Student: The target is a putative toxin-antitoxin system toxin component of the PIN family.

Target sequence: MKVVLDSNIYIAAFSSRGLCSSLFELCLDSTTILISEHIISEVSKNLIKKIKLPADKTNDIIIYLREQCIVKGYKKLSEKVCRDADDDNILALACDNRADYIITGDKDLLVLKKFDLIPIIDPREFWIIIKSKEGNSKNTMN

Starting minibinder: QPMSLRLFMIYLFMKSEEDAKLWLKVYKRIRREYGKLYSVFDDDDDGDDEAEEDYRELKREYERLN

Co-folded model of the target and the binder:
């Protein structure tokens, strides 16, 4: 299962016990996490600017993400879809690399419900889906 | 094998007292800036108490590994 996570989900994952932290741990074990240079740039920018994390710690986080996720390129969408061009980059990454889910808290993405048959869902909805799949495995349950 | 986020956090922030204090500041900022769309499983807003408890757990794990 291949998943695309919005940049904000990565940042929220470092809040310790929150939903996005637990979701990211499950994705590491149960999915292939697709990431782009654009998402990496957004994560880095927000960690420095909004979170005020020192550059050396930010760089260590980026190295970790590159090691645990699969860095992919993509073809840009042929037409504008979203108000924000950054959201179109999320759609393009997912579409060009045949992701199974797009996970985001962004209302502008969520309102689409799906793109190119790829479901666009919030972190809580995806947590329910992935926990259900993990918990239903007889080998996992035993 | 993927490195867990928790193990990574331990090695990034728990090697020194200064870095551990930084983690608490970073945690609080993330909760403030990003928390309202990614709320925990209940409505209770006691994240500062949970952060302090998580800090102690992470520190104990670091000490156990080293």
């Amino acid at each position: 299962m291949k998943v695309v996570l919005d940049s904000n989900i990565y940042i929220a994952a470092f809040s310790s016990r929150g939903l996005c932290s637990s979701l990211f741990e499950l994705c590491l074990d149960s999915t292939t996490i697709l990431i782009s240079e654009h998402i990496i740039s957004e994560v880095s920018k927000n960690l420095i600017k909004k979170i005020k994390l020192p550059a050396d710690k930010t760089n260590d986080i980026i190295i970790y993400l590159r090691e645990q996720c699969i860095v992919k390129g993509y073809k840009k969408l042929s037409e504008k879809v979203c108000r924000d061009a950054d959201d179109d980059n999320i759609l393009a990454l997912a579409c060009d690399n045949r992701a199974d889910y797009i996970i985001t808290g962004d209302k502008d993405l969520l309102v689409l419900k799906k793109f190119d048959l790829i479901p666009i869902i919030d972190p809580r909805e995806f947590w329910i889906i992935i926990k259900s799949k993990e918990g239903n495995s007889k080998n996992t349950m035993n | 094998q993927p490195m867990s986020l928790r193990l990574f956090m331990i090695y990034l922030f728990m090697k020194s007292e200064e870095d551990a204090k930084l983690w608490l500041k970073v945690y609080k900022r993330i909760r403030r800036e990003y928390g309202k769309l990614y709320s925990v499983f209940d409505d209770d807003d006691d994240g500062d108490d949970e952060a302090e408890e998580d800090y102690r757990e992470l520190k104990r794990e670091y000490e156990r590994l080293n």

Tutor: All structures and binding effects here are predictions, not experimental measurements.

Student: What do p.Leu37Ile and p.Ser39Tyr do to the binder?

Tutor: Computed binding stays about level, so the starting design remains our reference. In helix 2, isoleucine only grazes target Gly105, as leucine does. Loop residue 39 trades a faint touch on target Leu19 for packing against Arg17 and Gly18, but binder Glu33 loses target Ile51, perhaps cancelling any gain.

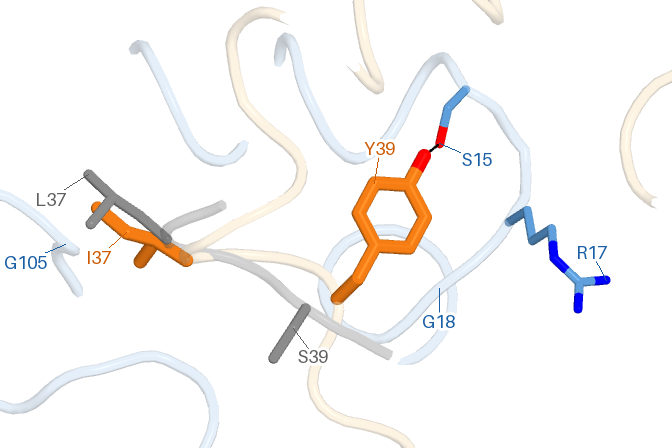
p.Leu37Ile and p.Ser39Tyr near target Arg17, Gly18 and Gly105, with old side chains gray, new ones orange and target residues blue. Each close-up shows one of several predicted models, with close polar atoms joined by dashes; a bond that most other predictions lack is treated as absent in the text.

Student: What about p.Phe13Leu with p.Glu57Phe?

Tutor: This mutant is expected to be a weaker binder and is dropped. In helix 1, Phe13 rests against target Leu53, whereas leucine meets target Lys57, possibly a poorer hydrophobic partner. Binder position 57, in helix 3, has no lasting contact either way, though it could still contribute.

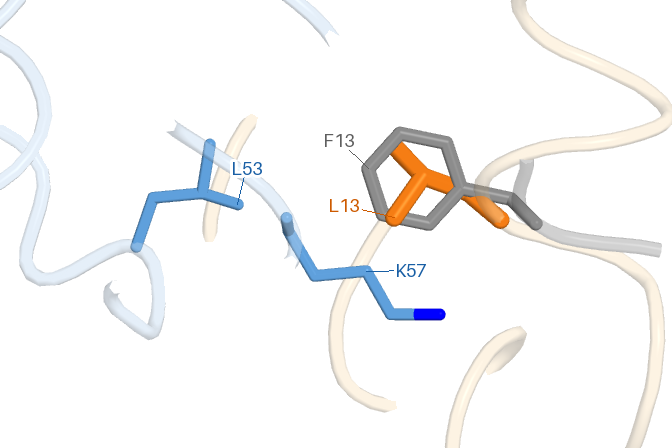
p.Phe13Leu beside target Leu53 and Lys57.

Student: And p.Tyr38Ile with p.Phe41Leu?

Tutor: Predicted binding hardly moves, and the reference stands. Ile38 in helix 2 settles against target Ala12, which tyrosine only brushes. Loop residue 41 exchanges one hydrophobic target partner, Leu19, for another, Trp127.

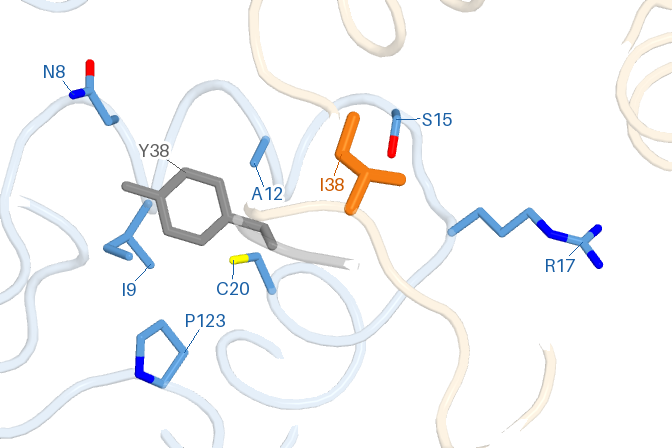
p.Tyr38Ile near target Ala12, Ser15 and Cys20.

Student: How do p.Trp23Phe and p.Asp54Ala fare?

Tutor: Computed binding goes up, making this the new reference. Residue 23 in helix 2 only skims the target with either ring. Ala54 in helix 3 gives up a salt bridge to target Arg17 but still lies against it. Binder Glu50 gains a backbone hydrogen bond to that arginine, and binder Met9 and Leu58 reach target Ser16. Smaller side chains may let this target loop sit closer, though neither mutation can be credited alone.

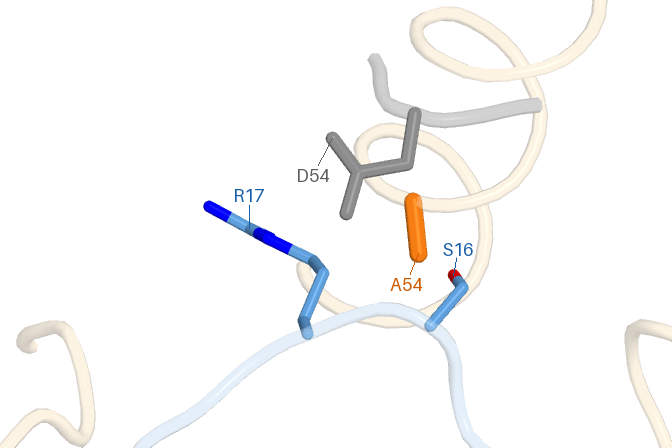
p.Asp54Ala beside target Ser16 and Arg17.

Student: What happens with p.Leu5Val and p.Leu22Phe?

Tutor: Computed binding goes down sharply, so both are discarded. Leu5 in helix 1 nestles among target Ala13, Phe14, Ser21, Phe24 and Glu25; the shorter valine misses Ala13 and Ser21. Phe22 in helix 2 adds target Leu53, while binder Met9 loses target Ser16. An underfilled pocket is plausible, but the new ring may share responsibility.

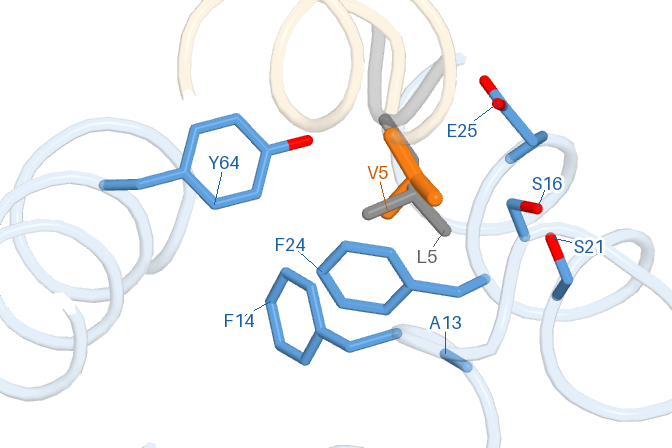
p.Leu5Val among target Ala13, Phe14, Ser21 and Phe24.

Student: And p.Ser4Phe with p.Leu5Tyr?

Tutor: A much weaker binder is expected, and the reference stays. No reliable bound arrangement emerges, so the new contacts are unknown. Tyrosine may be too large or polar for leucine's pocket, or phenylalanine may crowd the loop where Ser4 lightly touches target Glu25, Leu28 and Tyr64.

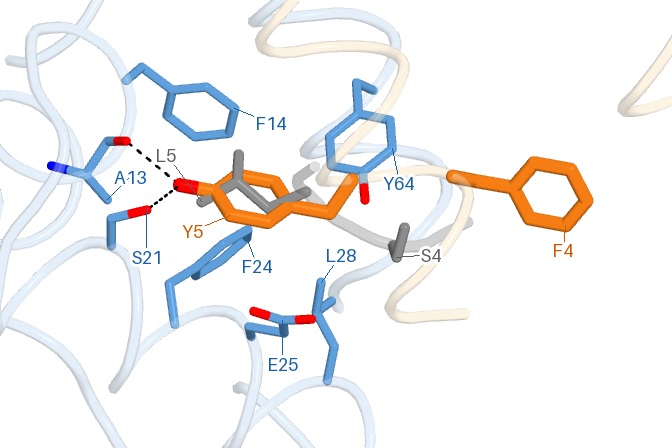
p.Ser4Phe and p.Leu5Tyr near target Phe14, Glu25, Leu28 and Tyr64.

Student: What comes of p.Leu12Phe and p.Glu53Asn?

Tutor: Computed binding is essentially unchanged, so neither is kept. Phe12 in helix 1 retains target Lys57, Asp60 and Ile61 and adds Leu53, but binder Phe8, Phe13 and Leu22 each lose some packing. The ring seems to take over its neighbours' contacts. Binder residue 53, in helix 3, still just grazes target Arg17.

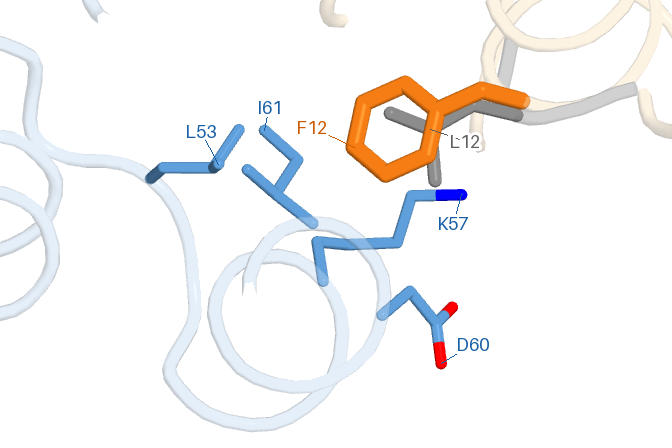
p.Leu12Phe against target Leu53, Lys57, Asp60 and Ile61.

Student: How about p.Tyr34Met with p.Phe41Ile?

Tutor: Expected binding is similar, leaving the reference in place. In helix 2, methionine keeps tyrosine's contacts with target Asn8 and Ile11 and swaps Ile51 for Ala12, suggesting a flexible hydrophobic chain can replace the ring. Loop residue 41 has no stable contact in either design.

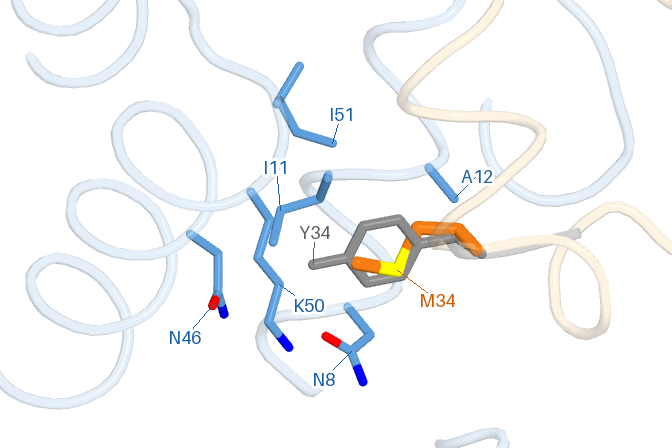
p.Tyr34Met near target Asn8, Ile11, Ala12 and Ile51.

Student: What do p.Met3Leu and p.Ser4Tyr do?

Tutor: Computed binding goes down steeply, and the pair is rejected. In the reference, loop residue Met3 lies against target Tyr64 and makes a backbone hydrogen bond to it. The mutant cannot be placed with confidence, so crowding from the branched leucine or bulky tyrosine is only a guess.

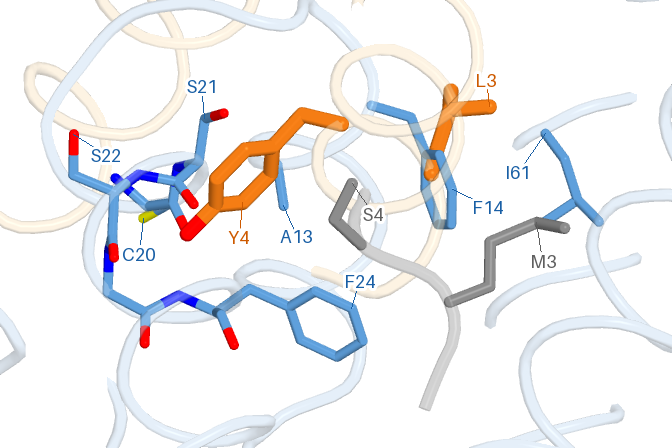
p.Met3Leu and p.Ser4Tyr overlaid on the reference pose, with target Phe14, Ser21 and Phe24.

Student: And p.Leu12Ser with p.Asp43Ala?

Tutor: There is little change in computed binding, and neither carries forward. Serine keeps the backbone hydrogen bond to target Lys57 but sheds leucine's packing on Lys57, Asp60 and Ile61, which therefore looks dispensable. Binder Leu22 picks up target Leu53, perhaps compensating, while loop residue 43 remains unengaged.

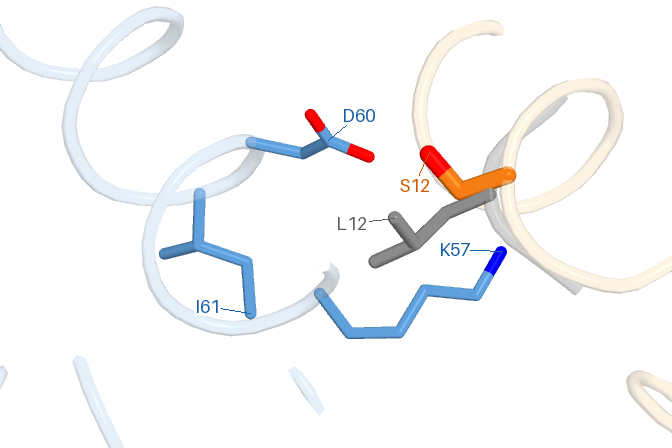
p.Leu12Ser beside target Lys57, Asp60 and Ile61.

Student: What follows from p.Phe23Val and p.Ile30Pro?

Tutor: This is expected to be a far weaker binder, so it is set aside. Ile30 in helix 2 sits against target Ile11, Ala12, Phe14, Ser15 and Ile51, whereas Phe23 is peripheral. Proline lacks the amide hydrogen a helix needs and may distort this one, but there is no trustworthy complex to show it, and valine could contribute.

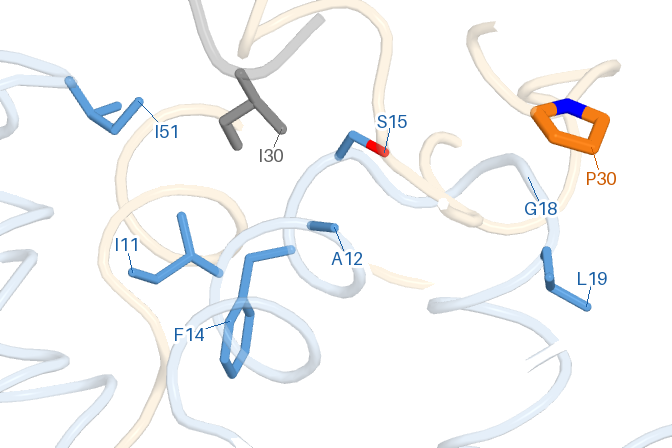
p.Ile30Pro overlaid on the reference pose, near target Ile11, Ser15 and Ile51.

Student: How does p.Ser4Ala with p.Leu5Trp compare?

Tutor: Computed binding goes down heavily, and the reference holds. The mutant's placement is uncertain. Alanine is a modest change to the loop, so the likelier cause is tryptophan overfilling the pocket by target Phe14 and Phe24.

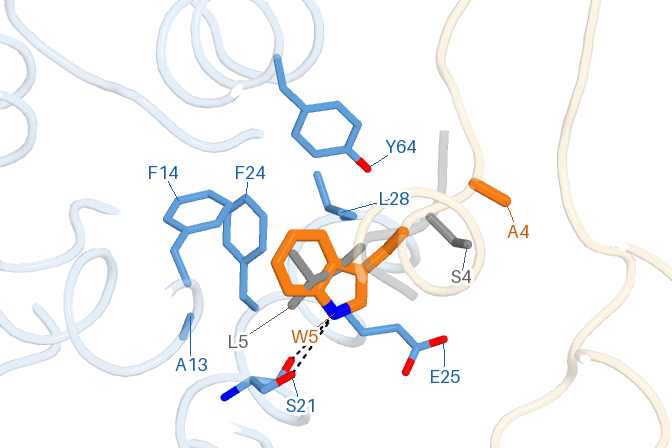
p.Ser4Ala and p.Leu5Trp near target Phe14, Phe24 and Tyr64.

Student: What about p.Lys36Tyr and p.Tyr38Phe?

Tutor: The mutant is expected to be a stronger binder and becomes the reference. Both sit in helix 2. Lys36 has no steady partner, but tyrosine hydrogen-bonds to target Asn8 and leans on Gly105. Without its hydroxyl, residue 38 shifts from target Ala12 to Ser15 and Gly18. Binder Leu37 gains target Ile9, although binder Ile30 loses target Ala12. The wider footprint may explain the pair's benefit.

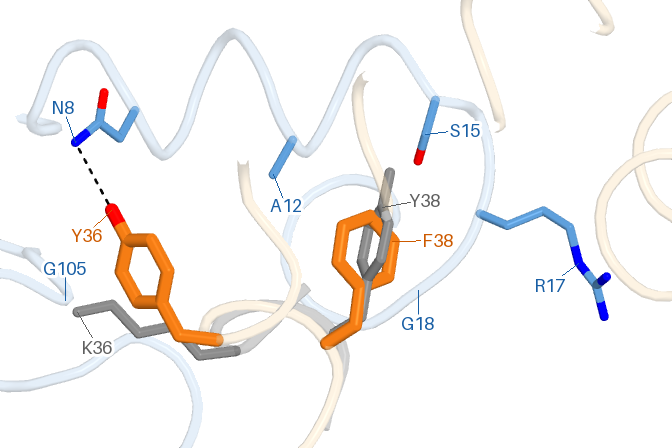
p.Lys36Tyr and p.Tyr38Phe with target Asn8, Ser15, Gly18 and Gly105.

Student: And p.Tyr34Glu with p.Leu58Trp?

Tutor: Computed binding goes down a long way, so neither stays. Glu34 hydrogen-bonds to target Asn8 but abandons Ile11 and Ile51, nonpolar residues poorly suited to a charge. In helix 3, tryptophan forfeits Leu58's contact with target Ser16. Either loss could matter.

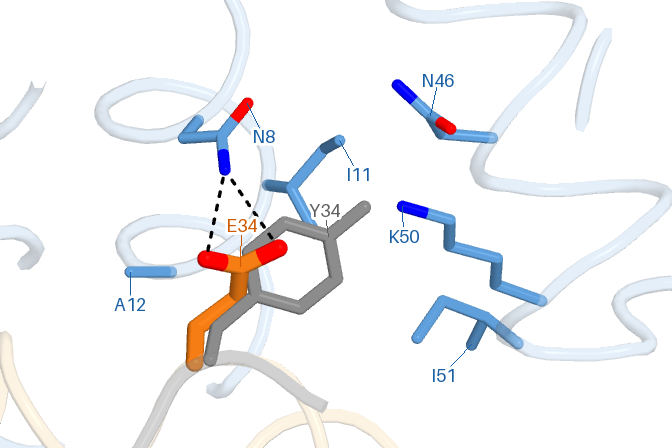
p.Tyr34Glu near target Asn8, Ile11 and Ile51.

Student: What is the effect of p.Pro2Asn and p.Met9Leu?

Tutor: Predicted binding holds steady, as does the reference. Loop residue 2 goes from brushing target Gln68 to hydrogen-bonding with the backbone of target Leu28, without evident benefit. In helix 1, the similarly hydrophobic leucine preserves methionine's packing against target Phe14 and Ser16.

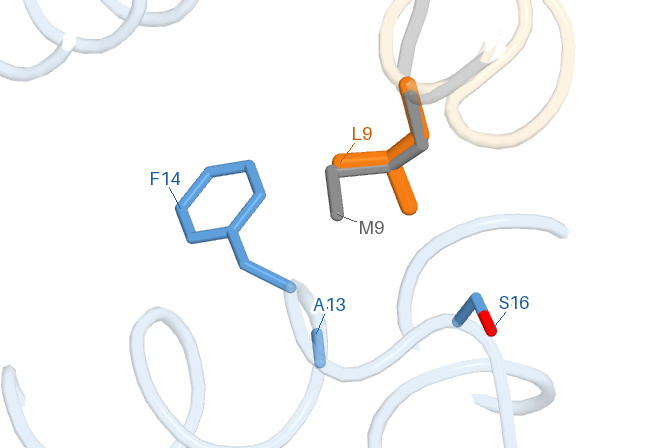
p.Met9Leu beside target Ala13, Phe14 and Ser16.

Student: How do p.Leu12Glu and p.Phe23Tyr turn out?

Tutor: Computed binding is about the same, and neither is adopted. Glu12 forms a salt bridge with target Lys57, but loses Ile61 and approaches the negative Asp60, so attraction and repulsion may balance. Tyr23 adds a hydrogen bond to the backbone of target Ser15.

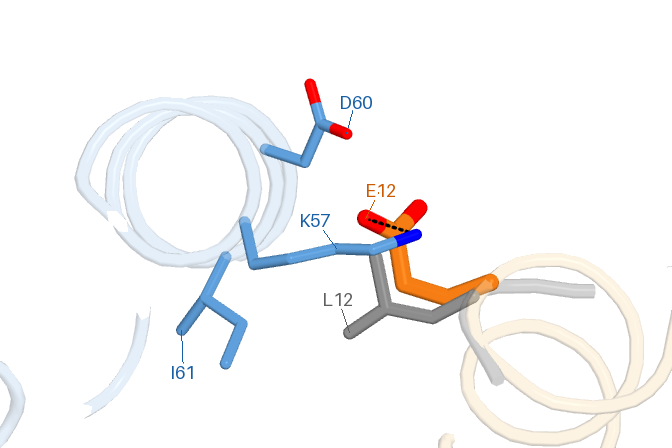
p.Leu12Glu near target Lys57, Asp60 and Ile61.

Student: Which design is best overall?

Tutor: The one carrying p.Trp23Phe, p.Lys36Tyr, p.Tyr38Phe and p.Asp54Ala. It is expected to be a stronger binder than the start, and its interface is modelled with confidence.

Its sequence: QPMSLRLFMIYLFMKSEEDAKLFLKVYKRIRREYGYLFSVFDDDDDGDDEAEEAYRELKREYERLN

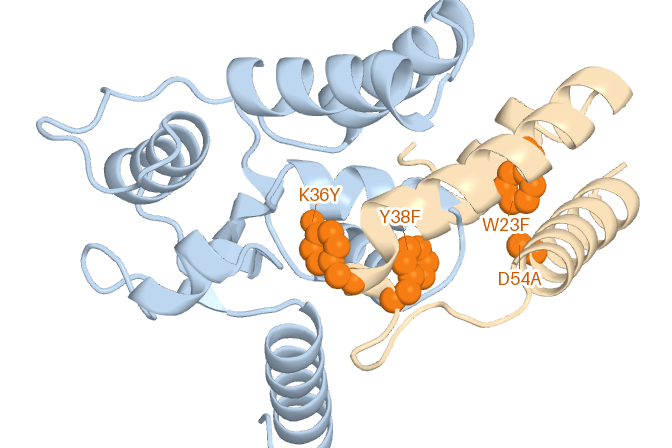
The final complex, with the target pale blue, the binder pale orange and the mutated side chains as orange spheres.

Student: So what does this target want from a binder?

Tutor: The predictions favor well-fitted hydrophobic side chains on two helices. On helix 1, Leu5 fills the pocket by target Phe14 and Phe24, supported by binder Phe8, Phe13 and methionine or leucine at 9. On helix 2, Ile30 and tyrosine or methionine at 34 cover target Ile11, while Tyr36 and Phe38 together reach target Asn8, Gly105 and Gly18. Near target Ser16 and Arg17, they favor binder Ala54 paired with Phe23.

Binder position 12 tolerates aromatic, small polar or acidic side chains, and extra hydrogen bonds do not automatically raise computed binding. The predictions argue against resizing Leu5, adding bulk to the loop before it, or placing proline at 30 or glutamate at 34, though each warning rests on paired mutations.